Designing a nanobody against a greasy, acid-studded helical surface

The target is a DUF982 domain-containing protein from the Rhizobium/Agrobacterium group. The site poses a mixed chemical problem. Its helices present Leu36, Leu52, Trp53, Met56 and Trp61, a largely hydrophobic and aromatic surface, but Glu57 and Glu60 sit among them, and a loop running from Met1 to Asp4 borders the patch. A binder has to cover the greasy part while giving the acids suitable partners. All structures and outcomes here are computed, not measured, so whether any of these designs binds in reality is unknown.

Target sequence: MYPDLPVFIKPLEVEIDGIDQYRHAETAQDLAAMLLGGKWPKSAGGKFHTALWRSMEAIEWYVDADTARAAFVEAAHEVGMHVLPDDMAEIKKAS

The binder is a nanobody of 119 residues, numbered sequentially along the chain rather than by an antibody scheme.

Starting binder sequence: QVQLVESGGGLVQAGGSLRLSCAASGSISSFLSMGWYRQAPGKQRELVATINFLDRIKYADSVKGRFTISRDNAKNTVYLQMNSLKPEDTAVYYCRHLSIYGGKLDYYWGQGTQVTVSS

Predicted structure:
Amino acid sequence: MYPDLPVFIKPLEVEIDGIDQYRHAETAQDLAAMLLGGKWPKSAGGKFHTALWRSMEAIEWYVDADTARAAFVEAAHEVGMHVLPDDMAEIKKAS
Amino acid sequence: QVQLVESGGGLVQAGGSLRLSCAASGSISSFLSMGWYRQAPGKQRELVATINFLDRIKYADSVKGRFTISRDNAKNTVYLQMNSLKPEDTAVYYCRHLSIYGGKLDYYWGQGTQVTVSS
Repeated sequence: MYPDLPVFIKPLEVEIDGIDQYRHAETAQDLAAMLLGGKWPKSAGGKFHTALWRSMEAIEWYVDADTARAAFVEAAHEVGMHVLPDDMAEIKKAS
Repeated sequence: QVQLVESGGGLVQAGGSLRLSCAASGSISSFLSMGWYRQAPGKQRELVATINFLDRIKYADSVKGRFTISRDNAKNTVYLQMNSLKPEDTAVYYCRHLSIYGGKLDYYWGQGTQVTVSS
């Protein structure tokens, strides 16, 4: 049985491990693992579901990695997590 | 923790139909997706059809309009109705179950069922 191949995204760092504590992701598999992991807030909403199924479609069909990444960033923002480099301008402005 | 049993494969003439079944059993915690893959001799395994926990369905272009995936949640079973079969559909068909266990993605594969389409 062949394992699933990695589906690469434009890399990101997400503030999931605490304030200013970032975790690296470079594949759609990494995104799905973070969404399904114990660290994702229980207050997650509709953006969470979109990010999860977009990531799963990317993993299964090996397409639309950019769409999965975008949905993940929206899910992170929904629960108050910053994403790098996407939020760099906002973070600089607030510091 | 999840076992998958495929059935319904066999030998069929071109233009014919087959219905594959994949029954999931064991410690089924959280269903995320089930799908059908196929592998012809000397070729890489390819995704044929998927159905996820939101009932979103996707097909490979090569089978769209001929194959239909569906599921029966009461029986933890997924089906692939294959119509208008062609010799190029000849392959071993594998069911794949994707779920969450212990906060991680778990991939489960069936043993495969042979589909042979004669001209």

In the starting model, the binder's Leu32 in CDR1 lies against the target's Met56, and Ser33 hydrogen-bonds to Glu60. From CDR2, Thr50 hydrogen-bonds to Trp61, Phe53 covers Leu52, and Leu54 and Arg56 rest on Trp53. From CDR3, Arg96 forms a salt bridge with Glu60, while Ile100 and Leu105 cover Leu36. This is the first running best.

The first design swaps tyrosine 107 to leucine. This CDR3 tyrosine makes only light contact with the target's Asp4, Gln29 and Ile59. The swap is predicted to bind more weakly, so Tyr107 stays. The model offers no reliable placement for the leucine complex; a likely reason is the loss of an aromatic side chain that also carries a polar hydroxyl, beside a mixed surface.

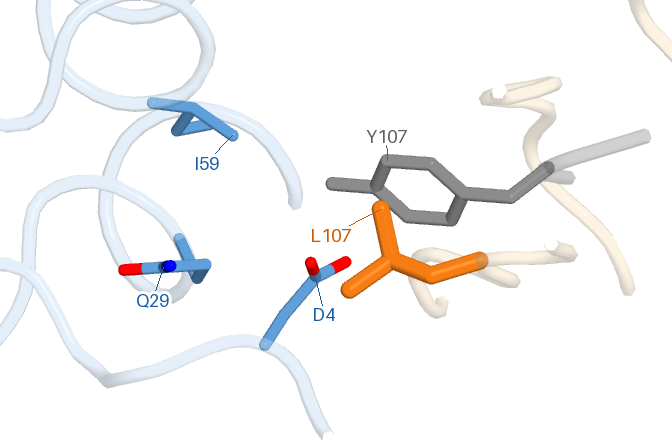
Tyrosine 107 to leucine, with the old side chain in gray, the new one in orange and the target's Asp4, Gln29 and Ile59 in blue. Throughout, dashed lines are the polar contacts of just the one model drawn; the text goes by what most predictions agree on, which may be fewer bonds.

The next design swaps glycine 103 to arginine, also in CDR3, where the glycine just grazes the target's Leu36. Predicted affinity is lower, and the glycine is kept. No trustworthy pose emerges for the variant, but a long, charged side chain probably fits poorly where a residue with no side chain sat beside a leucine.

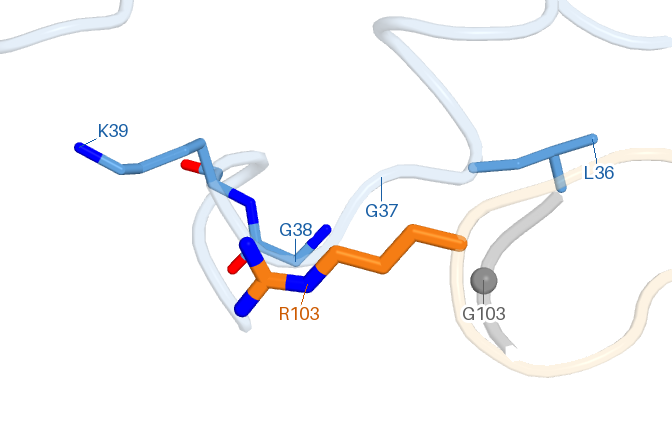
Glycine 103 to arginine, laid onto the earlier design's pose, with the target's Leu36, Gly37, Gly38 and Lys39.

Two CDR2 swaps now come together: asparagine 52 to isoleucine and arginine 56 to asparagine. The old Asn52 only brushes the target's Trp53, while Arg56 lies against that same tryptophan. The pair comes out ahead in the prediction, and both swaps are carried forward. Ile52 now covers Trp53 and Met56, and Asn56 keeps its contact with Trp53. Elsewhere, the binder's Lys58 gains a salt bridge with Glu57, Leu98 reaches Met56 and Leu105 reaches Gln29, though Leu54 leaves Trp53. A hydrophobic side chain at 52 plausibly suits this greasy surface, but the two swaps were not separated, so neither can claim the gain.

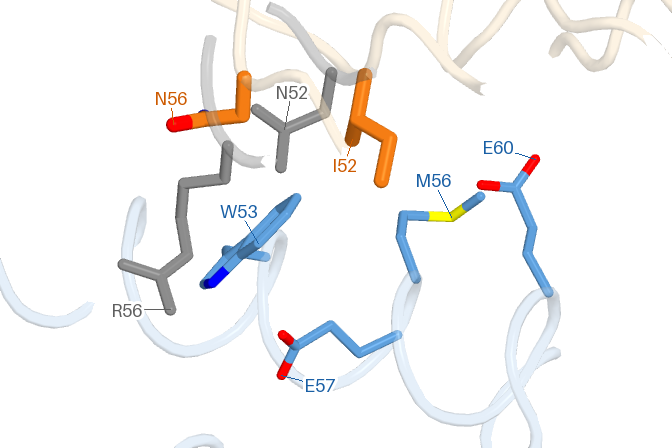
Asparagine 52 to isoleucine and arginine 56 to asparagine, with the target's Trp53, Met56, Glu57 and Glu60.

At the neighboring position, isoleucine 57 to threonine changes a CDR2 residue that has no lasting contact with the target. The swap is computed to be favorable and joins the running best. Thr57 only skims Trp53, and Leu98 loses its contact with Met56, so the contacts do not explain the improvement.

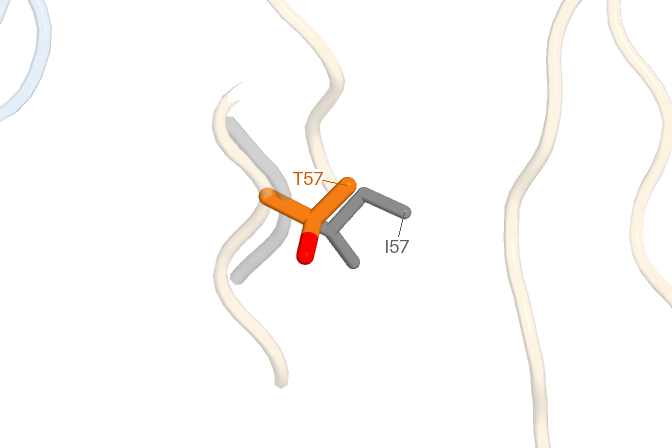
Isoleucine 57 to threonine, with no target residue close enough to be drawn.

Threonine 50 to lysine alters a CDR2 residue that both hydrogen-bonds to the target's Trp61 and rests against it. This design falls far behind in the prediction, and Thr50 remains. The model cannot place the variant with confidence. Lysine is much longer than threonine, and probably too large for this close contact.

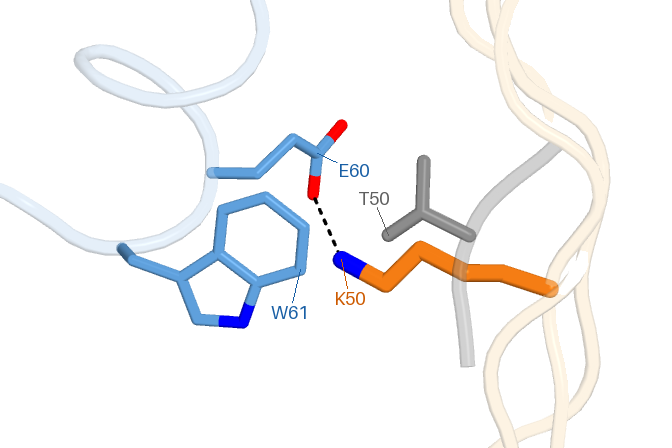
Threonine 50 to lysine, with the target's Glu60 and Trp61.

Next comes tyrosine 59 to aspartate, at the end of CDR2, where the tyrosine lightly touches the target's Trp61. The swap is expected to hurt, and the tyrosine is retained. Asp59 has no lasting contact with the target, and Thr50 no longer rests against Trp61. A small, negatively charged side chain is likely a poor replacement for an aromatic one beside a tryptophan.

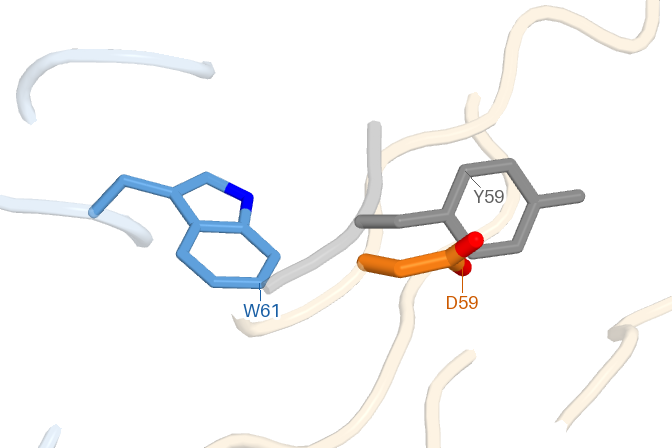
Tyrosine 59 to aspartate, with the target's Trp61.

In CDR3, leucine 98 to asparagine replaces a side chain that lies against the target's Glu60. Predicted affinity drops sharply, so leucine stays. Yet Asn98 touches Met56 and gains a hydrogen bond to Glu60. The likely lesson is that one added polar contact does not make up for losing a hydrophobic side chain here.

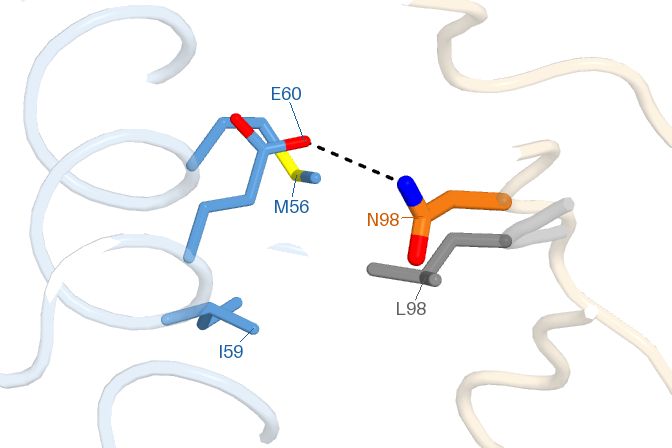
Leucine 98 to asparagine, with the target's Met56, Ile59 and Glu60.

Phenylalanine 53 to isoleucine trims a CDR2 side chain that covers the target's Leu36 and Leu52. The smaller residue is predicted to bind more tightly, and Ile53 enters the running best. It keeps only a light touch on Leu52, so the gain comes despite reduced contact at this position, and the contacts give no clear reason for it.

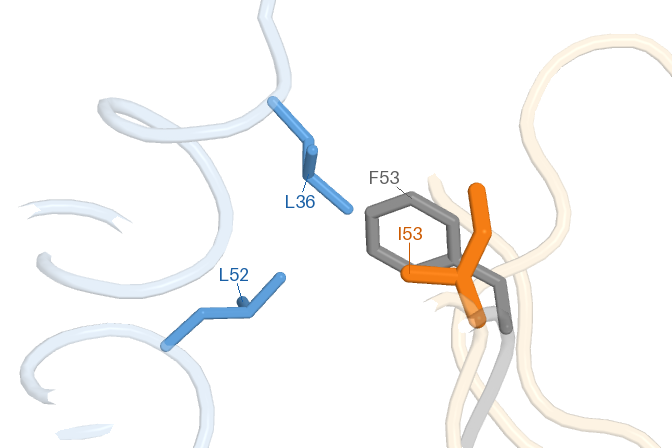
Phenylalanine 53 to isoleucine, with the target's Leu36 and Leu52.

Lysine 58 to arginine keeps the positive charge in CDR2. The lysine lies along the target's Trp53 and Trp61 and forms a salt bridge with Glu57. Arginine is computed to be strongly unfavorable, and Lys58 is kept. Arg58 still meets Trp61 but loses both Trp53 and the salt bridge; Thr50 and Leu54 also lose contacts, with Trp61 and Leu52 respectively. Positive charge alone is evidently not enough in the model, and arginine's bulkier end group may fit less well.

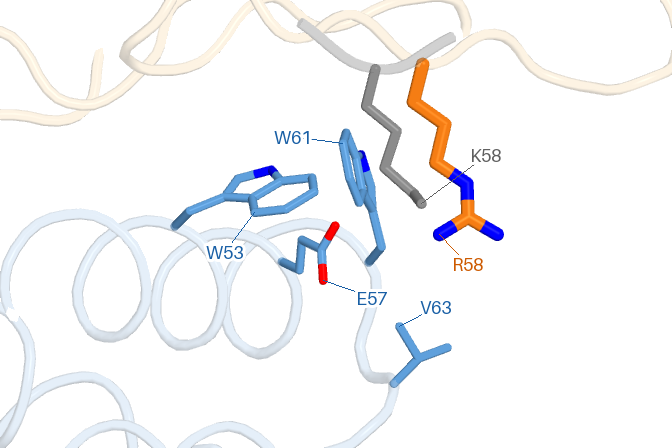
Lysine 58 to arginine, with the target's Trp53, Glu57, Trp61 and Val63.

Threonine 50 to lysine is then tried again, now with Ile53 in the background. Thr50 touches the target's Glu60 and Trp61 and hydrogen-bonds to Trp61. Once more the swap lands far behind in the prediction, and threonine stays. The model again finds no dependable pose, even with an acid nearby that might have attracted the lysine. Excess length remains the simplest inference.

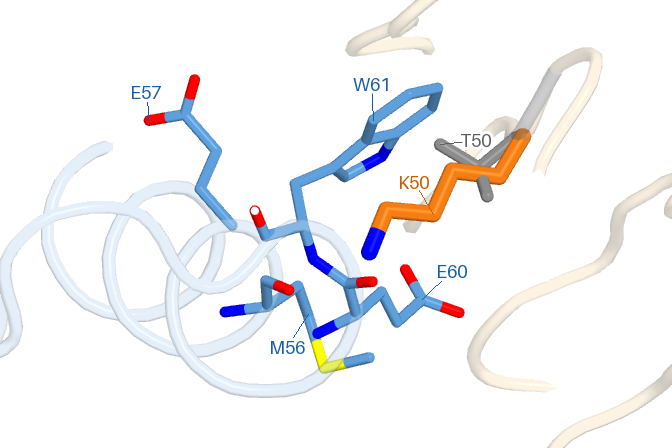
Threonine 50 to lysine, laid onto the earlier design's pose, with the target's Met56, Glu57, Glu60 and Trp61.

In CDR1, leucine 32 to methionine changes a side chain set against the target's Leu36, Leu52 and Met56. The result is lower predicted affinity, and the leucine is retained. Met32 holds no lasting contact. Ile53, Lys58 and Leu98 pick up contacts with Leu52, Glu57 and Met56, while Leu54 leaves Leu52. Both residues are hydrophobic, so the difference probably lies in shape: methionine is longer and more flexible.

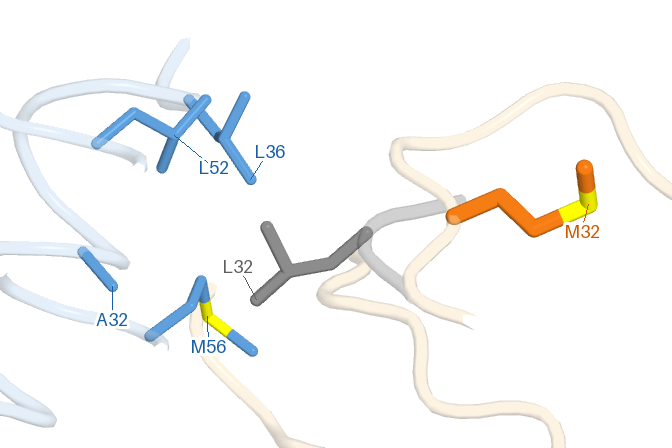
Leucine 32 to methionine, with the target's Ala32, Leu36, Leu52 and Met56.

Isoleucine 52 to phenylalanine enlarges the CDR2 residue that covers the target's Trp53 and Met56. The swap is expected to hurt badly, and Ile52 stays. Phe52 actually touches more of the target, adding Glu57, Glu60 and Tyr62, while Leu54 loses Leu52. More contact is not better here; the ring is perhaps simply too large for the spot.

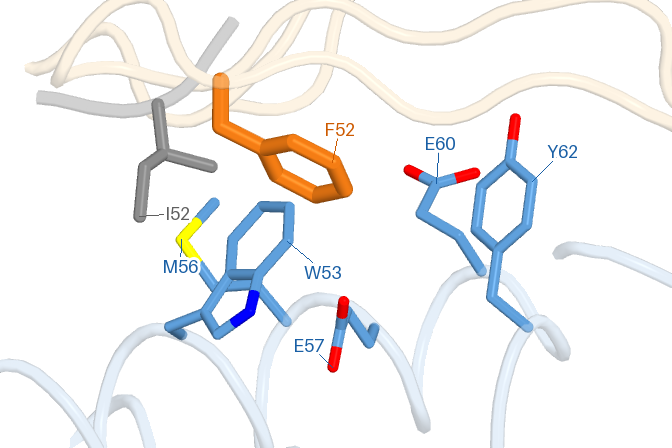
Isoleucine 52 to phenylalanine, with the target's Trp53, Met56, Glu57, Glu60 and Tyr62.

Tyrosine 101 to glutamate affects a CDR3 residue with no lasting contact with the target. Predicted affinity is essentially unchanged, and the tyrosine is kept. Glu101 has no lasting contact either, which fits the flat result; the only other shift is that Lys58 now also lies against Glu57.

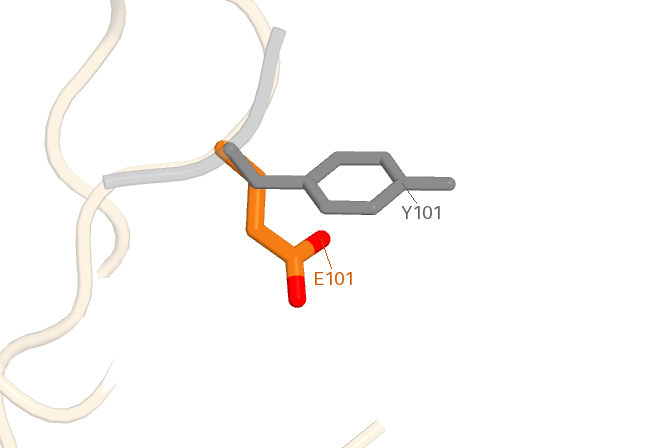
Tyrosine 101 to glutamate, with no target residue close enough to be drawn.

Arginine 96 to glutamine removes the charge from the CDR3 residue that forms a salt bridge with the target's Glu60. The variant is predicted to bind much more weakly, so Arg96 remains. Gln96 merely grazes Pro3 and Glu60. Arg45 gains contact with Tyr2 and Lys58 with Glu57, while Leu54 loses Leu52. Glutamine is polar but neutral, so the lost charge pairing is the likely cause.

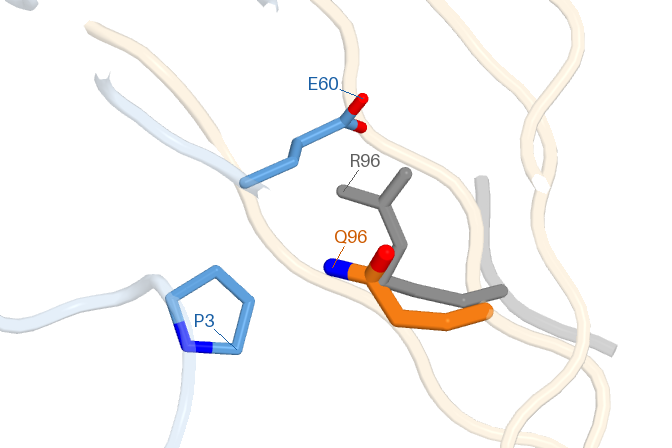
Arginine 96 to glutamine, with the target's Pro3 and Glu60.

Leucine 105 to aspartate puts a negative charge where a CDR3 leucine rests on the target's Gln29 and Ile59. It comes out far behind in the prediction, and the leucine stays. There is no reliable pose to inspect, but a charged side chain is probably unwelcome against this partly hydrophobic surface.

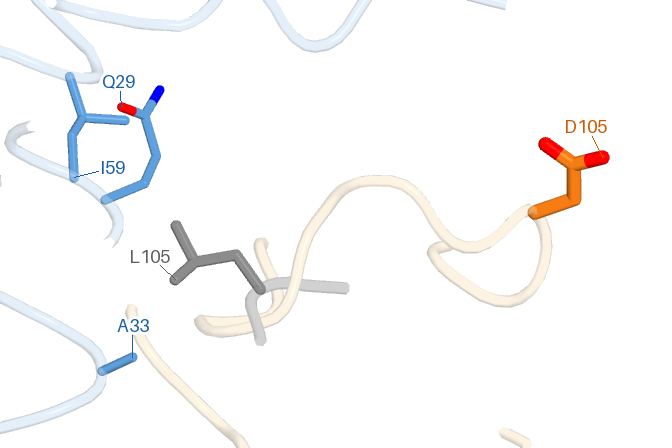
Leucine 105 to aspartate, laid onto the earlier design's pose, with the target's Gln29, Ala33 and Ile59.

Leucine 98 to isoleucine revisits the CDR3 position where asparagine was tried. In the running best, Leu98 only lightly touches the target's Met56 and Glu60. The swap is computed to be favorable, and Ile98 is carried forward. It now sits firmly against Glu60. The two side chains are equally greasy and differ only in branching, so a better fit of shape is the likely reason.

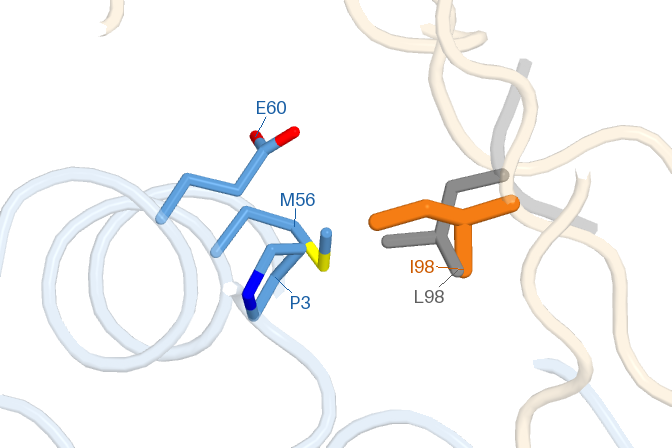
Leucine 98 to isoleucine, with the target's Pro3, Met56 and Glu60.

This last design is the overall best, and its predicted affinity is far higher than that of the starting binder. It carries Ile52, Ile53, Asn56, Thr57 and Ile98.

Best binder sequence: QVQLVESGGGLVQAGGSLRLSCAASGSISSFLSMGWYRQAPGKQRELVATIIILDNTKYADSVKGRFTISRDNAKNTVYLQMNSLKPEDTAVYYCRHISIYGGKLDYYWGQGTQVTVSS

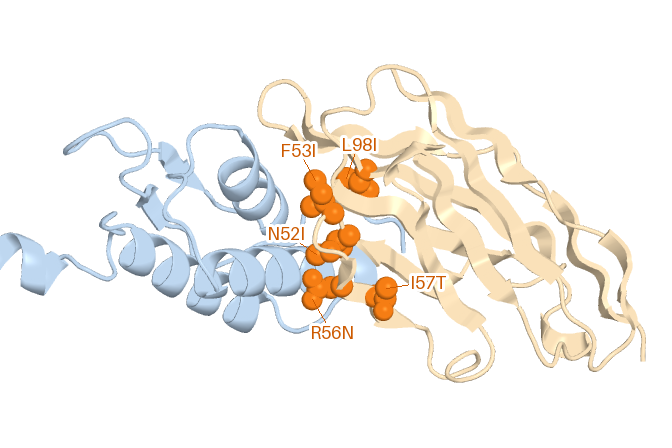
The whole final complex, with the target in pale blue, the binder in pale orange and the side chains that differ from the start as orange spheres.

For this target, the predictions favor a compact hydrophobic core flanked by well-placed positive charges. Leucine at 32 and isoleucine at 52 cover the Leu52, Trp53 and Met56 surface; methionine at 32 and phenylalanine at 52 both fare worse, so shape matters as well as greasiness. Position 98 favors isoleucine over leucine, and either over asparagine. Position 105 favors leucine over aspartate. Arginine at 96 pairs with Glu60, and lysine at 58 pairs with Glu57 while lying against the tryptophans; neutral glutamine at 96 and arginine at 58 are poor substitutes. Position 50 needs the small, polar threonine beside Trp61, and lysine fails there in two backgrounds. Tyrosine is preferred at 59 and at 107, where in the best model it hydrogen-bonds to the backbone of Pro3. Isoleucine at 53 and threonine at 57 help for reasons the contacts leave unclear, and the benefit of asparagine at 56 cannot be separated from that of Ile52. Things to avoid are bulk at 52, a long charged side chain at 50 or 103, and negative charge at 59 or 105. Position 101, which does not touch the target, appears tolerant of change.